Engineer: The target is an Apea-like HEPN domain-containing protein from Pseudomonas.

Target sequence: MRGVELVTTLRWLSVDAPSGIYKIMPTVSIVVGRENIERYLPSDFDRFAGLIESTYFRSANHLVVCEVEDLDAWDGYQSADEILHVWLLYVEWILQDSWLIKDNCFICEIAYCRFERLGKVNWANNKLYAQASTTQGFRNAMVTFDRSELELWADKSILLRTRLHETGYRITTSVIDKVTTRFARFLNFVNISRCASSPAMKIAQMCSALESLFSTTTTELTHRLSERVSFFVGGTPEEMESNYQFMKKVYSVRSQVTHGAPVSKSLAGEISSLSERMLELQRLITFKILEDETAGVVVGGKDENIESYFRKCLFFGVH

Starting minibinder: MSEEQISIMQYVMLQSPFELSDKDFFKLLLEAYRIVLDNGDDHKKALKEVTKLLKDYGLEVEDVD

This is the structural model for those sequences.
Amino acid sequence: MRGVELVTTLRWLSVDAPSGIYKIMPTVSIVVGRENIERYLPSDFDRFAGLIESTYFRSANHLVVCEVEDLDAWDGYQSADEILHVWLLYVEWILQDSWLIKDNCFICEIAYCRFERLGKVNWANNKLYAQASTTQGFRNAMVTFDRSELELWADKSILLRTRLHETGYRITTSVIDKVTTRFARFLNFVNISRCASSPAMKIAQMCSALESLFSTTTTELTHRLSERVSFFVGGTPEEMESNYQFMKKVYSVRSQVTHGAPVSKSLAGEISSLSERMLELQRLITFKILEDETAGVVVGGKDENIESYFRKCLFFGVH
Amino acid sequence: MSEEQISIMQYVMLQSPFELSDKDFFKLLLEAYRIVLDNGDDHKKALKEVTKLLKDYGLEVEDVD
Repeated sequence: MRGVELVTTLRWLSVDAPSGIYKIMPTVSIVVGRENIERYLPSDFDRFAGLIESTYFRSANHLVVCEVEDLDAWDGYQSADEILHVWLLYVEWILQDSWLIKDNCFICEIAYCRFERLGKVNWANNKLYAQASTTQGFRNAMVTFDRSELELWADKSILLRTRLHETGYRITTSVIDKVTTRFARFLNFVNISRCASSPAMKIAQMCSALESLFSTTTTELTHRLSERVSFFVGGTPEEMESNYQFMKKVYSVRSQVTHGAPVSKSLAGEISSLSERMLELQRLITFKILEDETAGVVVGGKDENIESYFRKCLFFGVH
Repeated sequence: MSEEQISIMQYVMLQSPFELSDKDFFKLLLEAYRIVLDNGDDHKKALKEVTKLLKDYGLEVEDVD
């Protein structure tokens, strides 16, 4: 092989799909099947990684591979370590989209980079300190993606980034300021919730995600947000009432847990169930933003547009 | 990398990788990474230099004030 290759395998992901190479984003693929996996693990990998790690990778259910070929003419000044770090930032950002398919705690624990140019090969590795947990707080839950789920992950990853680009994702003179789009802030809070240590903290972060999308004042009213979430998701009147009452319950529970008091086992179980349903609700909201042009434009617009949208829902019904 | 530096890299990664070849996208990411590291805590300068880099690759982006 000539060029650059990053290889890793995701903990807690099991792929149940035909042998093949499934592109997720440009340069990034999921590799399934022994023949395909062995193609990306040459014999010099064994010498660099050692017996334990090479056996682990060769017996893995899948690989995540980033590759670019034919770099002999490129005279850039980079090392395998720098290449590894850049692509890990990209892979980790793509990995954050996996909740769009279903709840998971996928992590990239260790990755290897092979850089070949002008017949010279260099290797690097890095261990990652990423932490993720399911909505229930499990850090070790095995989740299976089949072929259609891999294809959906690719489709949603592309659509998500296309939508973010189209909504005018911007960085002002203050890189860290909070002037990014409502949708970008929403996704950031969802990602923070994935990394939060408990279902209670996940609920708090997911509430902040919804506030980023739908709040237009500094005086947050539980009723107003609960109405907006219910209208935006839509459905039958019964489904809308259920989502409204669910949001009211979430805010009541959030208020109880933010006081630092011990949480009973009964409340802990309830919080875990609320956390799971919150992520499902945020998935529905995200799909509407990605797939409905009107919804995407509204959340990307000014506060006046959001106010007008929800006032119309109140008077004319949900569409 | 700091949260600010990661945010700049994500901004670069968002600039339509579908508009560039895999090689050009790869080169763009590595050049941006070097710019971000070399500027350290001067995130405004890093963002200005990264924005110029994106324009040099033919990508449509707004100027940084």

Analyst: All structures and binding changes here are computed predictions, not measurements.

Engineer: Can I order K23R with L47I without worrying about losing binding?

Analyst: Yes, predicted binding holds steady. Binder R23 keeps the hydrogen bond to the backbone of target D70 but loses lysine's salt bridge to D70 and its contact with L71. In helix 3, I47 retains target I171 and adds V175. With no net gain, the starting design remains the incumbent.

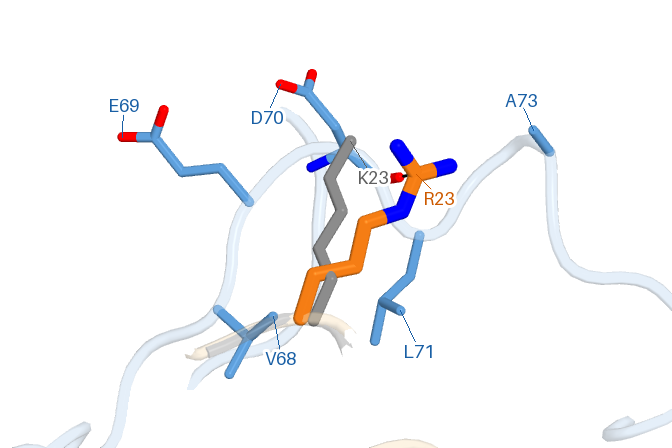
K23R near target V68, E69, D70, L71 and A73, with the old side chain gray, the new one orange and target residues blue. These views use one predicted model apiece and draw its polar contacts as dashes; a bond that most other predictions lack is treated as absent in the text.

Engineer: Is the F18L, E19V candidate a stronger or weaker binder than the incumbent?

Analyst: Stronger, by prediction, so both mutations carry forward. In helix 1, L18 keeps phenylalanine's contacts with target P26 and I158 but leaves M25. Binder position 19 makes no lasting contact either way, while Q15 now meets target H165. The smaller leucine may let the helix settle better, though its effect cannot be separated from valine's.

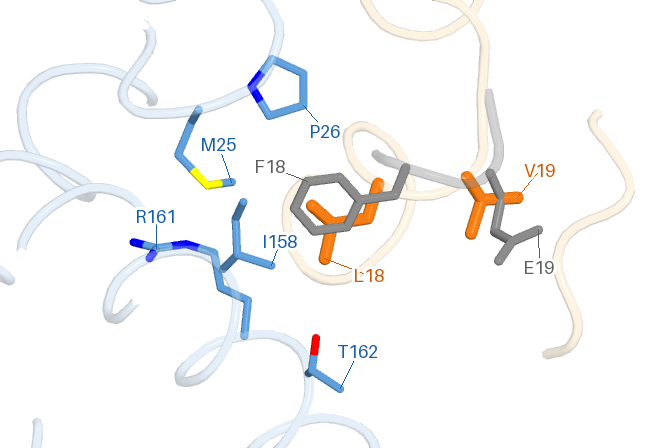
F18L and E19V, with target M25, P26, I158, R161 and T162.

Engineer: Does R44K's reverse, K44R, together with E62P, give a stronger binder?

Analyst: Yes, modelled binding is stronger, and this becomes the incumbent. In helix 3, K44 only grazes target T173, whereas R44 rests against V175. In the binder's loop, P62 gives up the salt bridge to target R170 and just brushes Y169. These contacts do not clearly explain the gain.

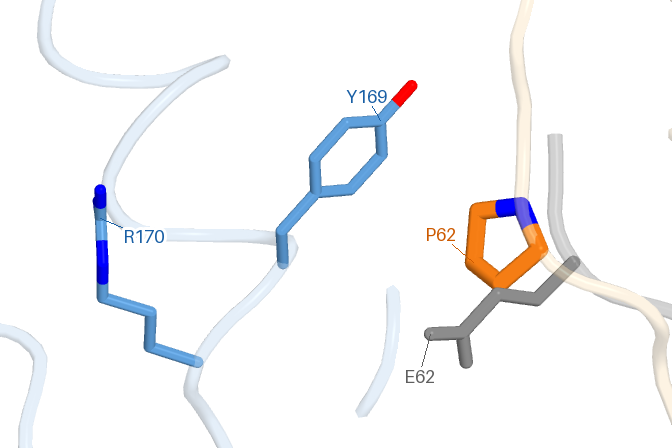
E62P beside target Y169 and R170.

Engineer: If we make D22I and Y33A, do we lose affinity?

Analyst: Yes, predicted affinity falls sharply. In helix 2, Y33 lies against target E82, H85, V86 and L89 and hydrogen-bonds to H85; alanine hardly reaches V86. Binder position 22 moves from target T27 to P26 and V68. The whole binder shifts, and its Q10 and L14 lose contacts. Removing the ring plausibly removes an anchor, though D22I may contribute.

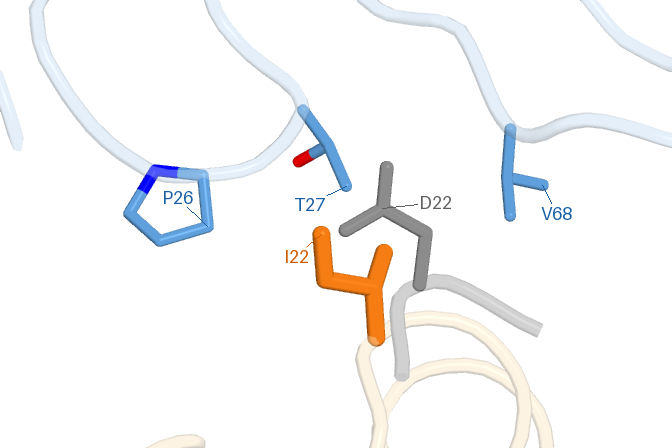
D22I near target P26, T27 and V68.

Engineer: I wonder whether L18M with R44N makes this a weaker binder.

Analyst: Yes, it is predicted to be weaker. Binder L18 sits against target P26 and I158, while methionine only skims I158. Binder N44 trades target V175 for contact with T173 and a hydrogen bond to its backbone. That bond apparently does not repay the lost nonpolar packing.

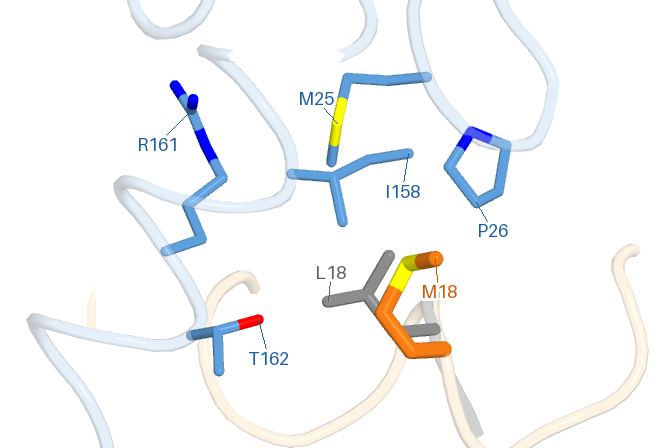
L18M with target M25, P26, I158, R161 and T162.

Engineer: Claim: the I8Y, L30F candidate and the incumbent bind about equally. True or false?

Analyst: False; its computed binding is worse. In helix 2, L30 touches target W74, Q78, I83 and V86. Phenylalanine keeps W74 but exchanges the rest for Y77 and E82, perhaps a poor trade because its ring cannot hydrogen-bond to that carboxylate. In helix 1, position 8 switches from target I176 to I171, which could also matter.

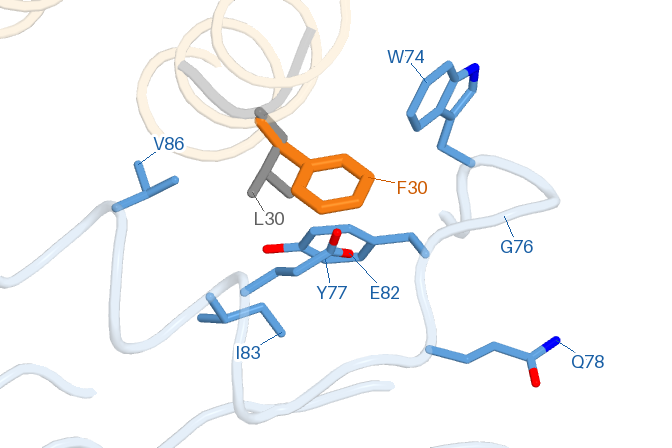
L30F among target W74, Y77, Q78, E82, I83 and V86.

Engineer: Can I order L18K with R44K and expect to keep binding?

Analyst: No, binding is expected to drop steeply. Binder K18 loses target P26 and I158 and finds no stable partner, and K44 keeps only a glancing contact with target V175. Binder L14 and Q15 also leave target H165. A charged side chain probably suits the nonpolar P26 and I158 patch poorly.

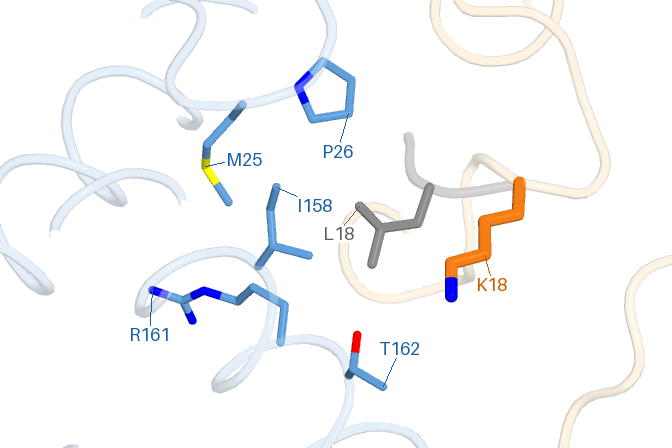
L18K near target M25, P26, I158, R161 and T162.

Engineer: Is L14T with L18W stronger or weaker than the incumbent?

Analyst: Weaker, in the prediction. In helix 1, L14 contacts target W93, R161, L164 and H165; the shorter threonine loses R161 and H165 and picks up Y169. Binder W18 leaves target P26 and I158 for R161, T162 and H165. One side chain may be too small for its site and the other too large.

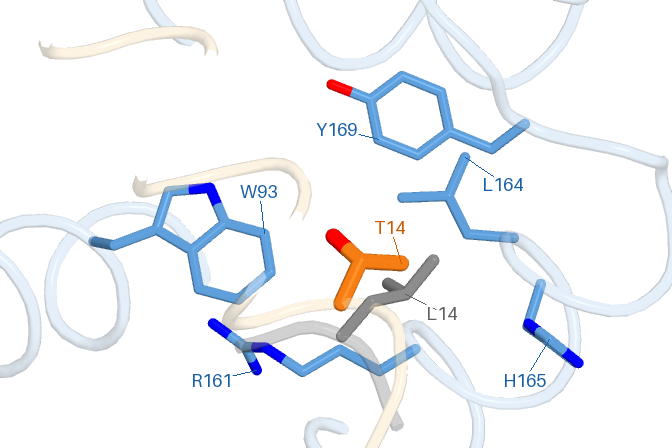
L14T among target W93, R161, L164, H165 and Y169.

Engineer: Is the Y11D, L14F candidate a stronger binder?

Analyst: No, it is modelled as weaker. Binder Y11 touches target V179, whereas D11 forms a salt bridge with target R170 and hydrogen bonds to I171 and T172. Binder F14 keeps leucine's partners and adds target Y169. The local contacts do not explain the decline, though farther off, binder F26 loses target V4 and binder Y33 loses target L89.

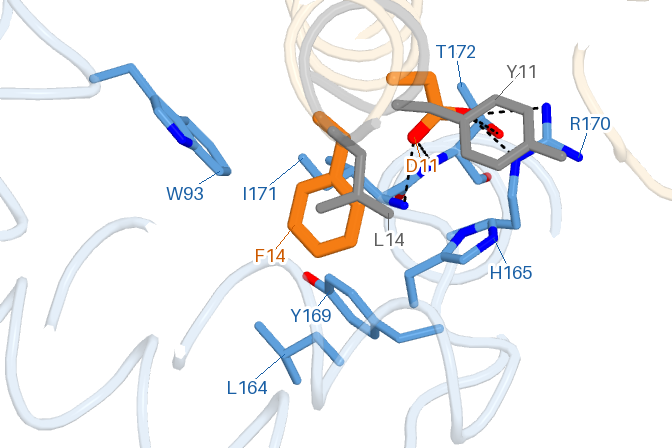
L14F and Y11D with target W93, L164, H165, Y169, R170, I171 and T172.

Engineer: If we make M13I and E60D, does affinity suffer?

Analyst: Yes, predicted affinity falls. In helix 1, I13 meets target L89, Y90 and W93 just as methionine does. In the binder's loop, D60 loses a faint contact with target H165, which binder L14 and Q15 also leave. Isoleucine's branching near the backbone might alter how the helix sits, but the cause is uncertain.

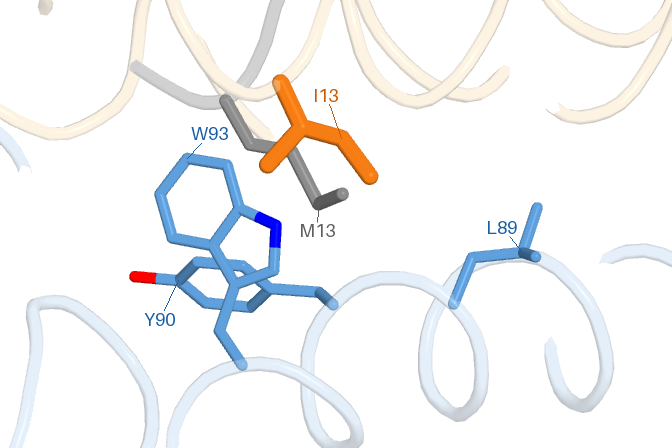
M13I against target L89, Y90 and W93.

Engineer: Can you tell me whether M13I with Y33F weakens the binder?

Analyst: Yes, predicted binding is far weaker. Binder I13 again keeps its partners. Binder F33 stays against target E82, H85 and V86 but loses L89 and the hydrogen bond to H85. Since M13I fares less badly alongside E60D, the tyrosine hydroxyl probably matters.

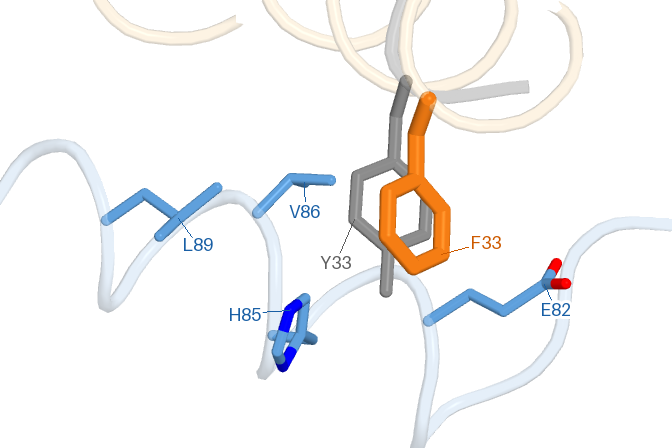
Y33F beside target E82, H85, V86 and L89.

Engineer: Claim: L14Q with L18Q binds about as well as the incumbent. True or false?

Analyst: False; it is predicted to bind worse. Binder Q14 holds target W93 and L164 but drops R161 and H165, and binder Q18 holds target I158 but drops P26. Polar amides seem to be poor substitutes for leucine on these largely nonpolar surfaces.

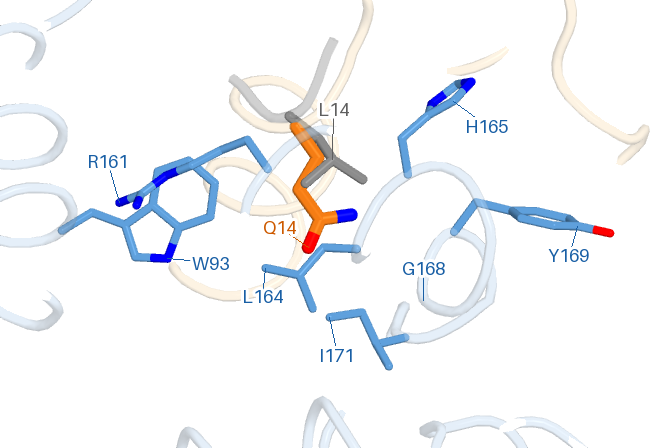
L14Q near target W93, R161, L164, H165 and Y169.

Engineer: Is it safe for binding to order L14F with L18I?

Analyst: No, binding is expected to drop. Binder F14 here retains only target W93 and L164, and binder I18 moves from target P26 and I158 to R161. Both replacements are hydrophobic, which suggests that shape matters as well as greasiness.

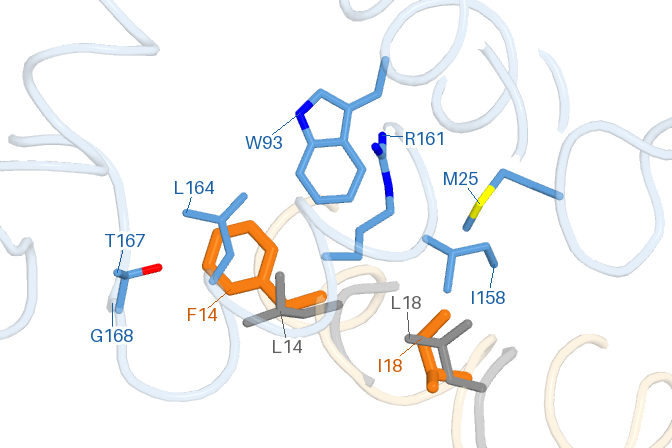
L14F and L18I with target M25, W93, I158, R161 and L164.

Engineer: Does Q10V with M13Y bind more strongly or more weakly than the incumbent?

Analyst: Much more weakly, by prediction. Binder Y13 keeps target W93 but abandons L89 and Y90 for M25 and a hydrogen bond to R161. Binder V10 keeps target W93 and adds Y169. Meanwhile, binder L14 loses target W93 and H165, so the bulky tyrosine may be crowding its neighbor out.

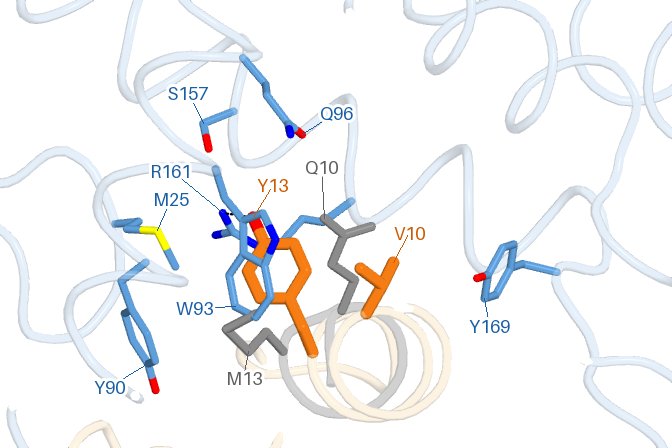
M13Y and Q10V with target M25, Y90, W93, R161 and Y169.

Engineer: Is the L29Q, D65T candidate stronger than the incumbent?

Analyst: No, its computed binding is far weaker. In helix 2, L29 rests on target V86, while glutamine moves to Y90. Binder position 65 has no persistent contact before or after. Losing the hydrophobic pairing with target V86 is the likelier cause, although helix 1 also loses contacts with target H165 and P26.

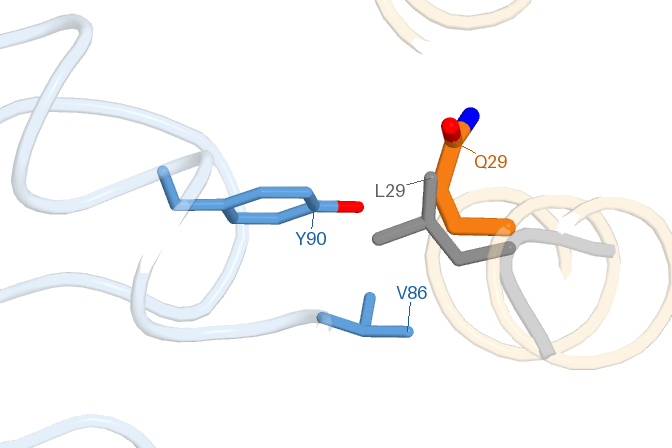
L29Q near target V86 and Y90.

Engineer: If we make P17V and L30Y, do we lose affinity?

Analyst: No, we gain predicted affinity, and both mutations carry forward. In helix 1, V17 keeps proline's contacts with target P26 and Y90 and adds M25 and W93. Binder Y30 retains target W74 and I83, loses V86, adds Y77, and hydrogen-bonds to E82 and the Q78 backbone. Its hydroxyl may supply what phenylalanine lacks here, but the accompanying mutations differ, so the credit stays unassigned.

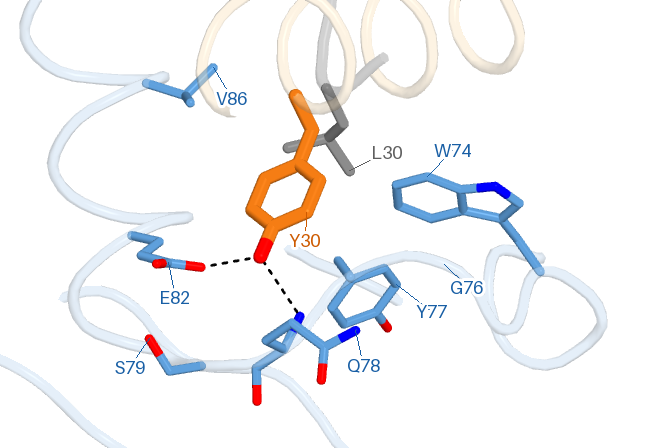
L30Y among target W74, Y77, Q78, E82 and V86.

Engineer: I wonder if Q15E with P62E gives a weaker binder.

Analyst: Not weaker, just equivalent in the prediction, so the incumbent stays. Binder position 15 only brushes target H165 and Y169 either way. Binder E62 replaces proline's packing against target R170 with a salt bridge, which may gain little once the charges shed water.

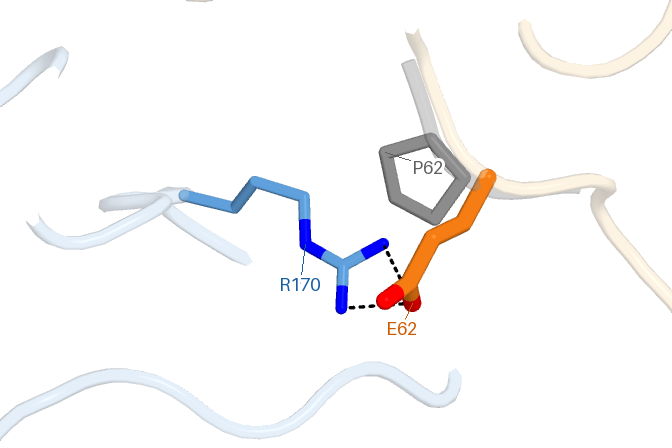
P62E beside target R170.

Engineer: Which design is best overall?

Analyst: The one carrying P17V, F18L, E19V, L30Y, K44R and E62P, which is predicted to bind far better than the start, with a confidently modelled interface.

Final sequence: MSEEQISIMQYVMLQSVLVLSDKDFFKLLYEAYRIVLDNGDDHRKALKEVTKLLKDYGLEVPDVD

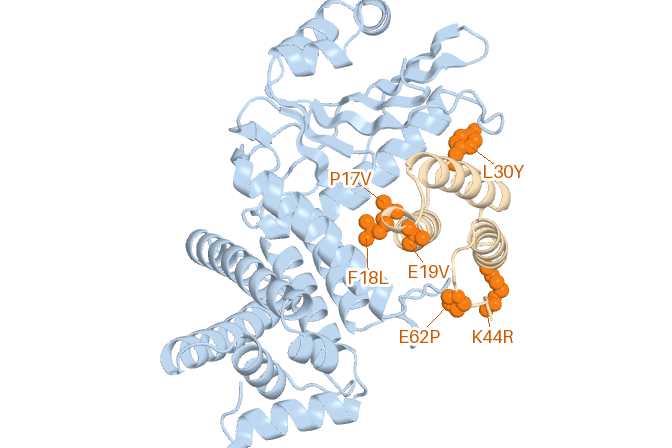
The final complex, with the target pale blue, the binder pale orange and side chains that differ from the start as orange spheres.

Engineer: What does this target want from a binder?

Analyst: The predictions favor two helices with closely fitted hydrophobic faces, though paired mutations make each positional preference an inference. On helix 1, they favor methionine at 13 against target L89, Y90 and W93; leucine at 14 against target W93, R161 and L164; valine at 17 by target M25 and P26; and leucine at 18 on target P26 and I158.

On helix 2, they favor leucine at 29 on target V86, and tyrosines at 30 and 33 that both pack and hydrogen-bond around target Q78, E82 and H85. Binder F26 sits in a hydrophobic patch including target V68, I83 and W87, but no candidate tests it.

Binder positions 15, 23, 47 and 62 appear more tolerant. The predictions argue against polar or bulky replacements at 14 and 18, isoleucine or tyrosine at 13, a polar residue at 29, and removing the hydroxyl or ring at 33. New hydrogen bonds do not reliably make up for lost packing.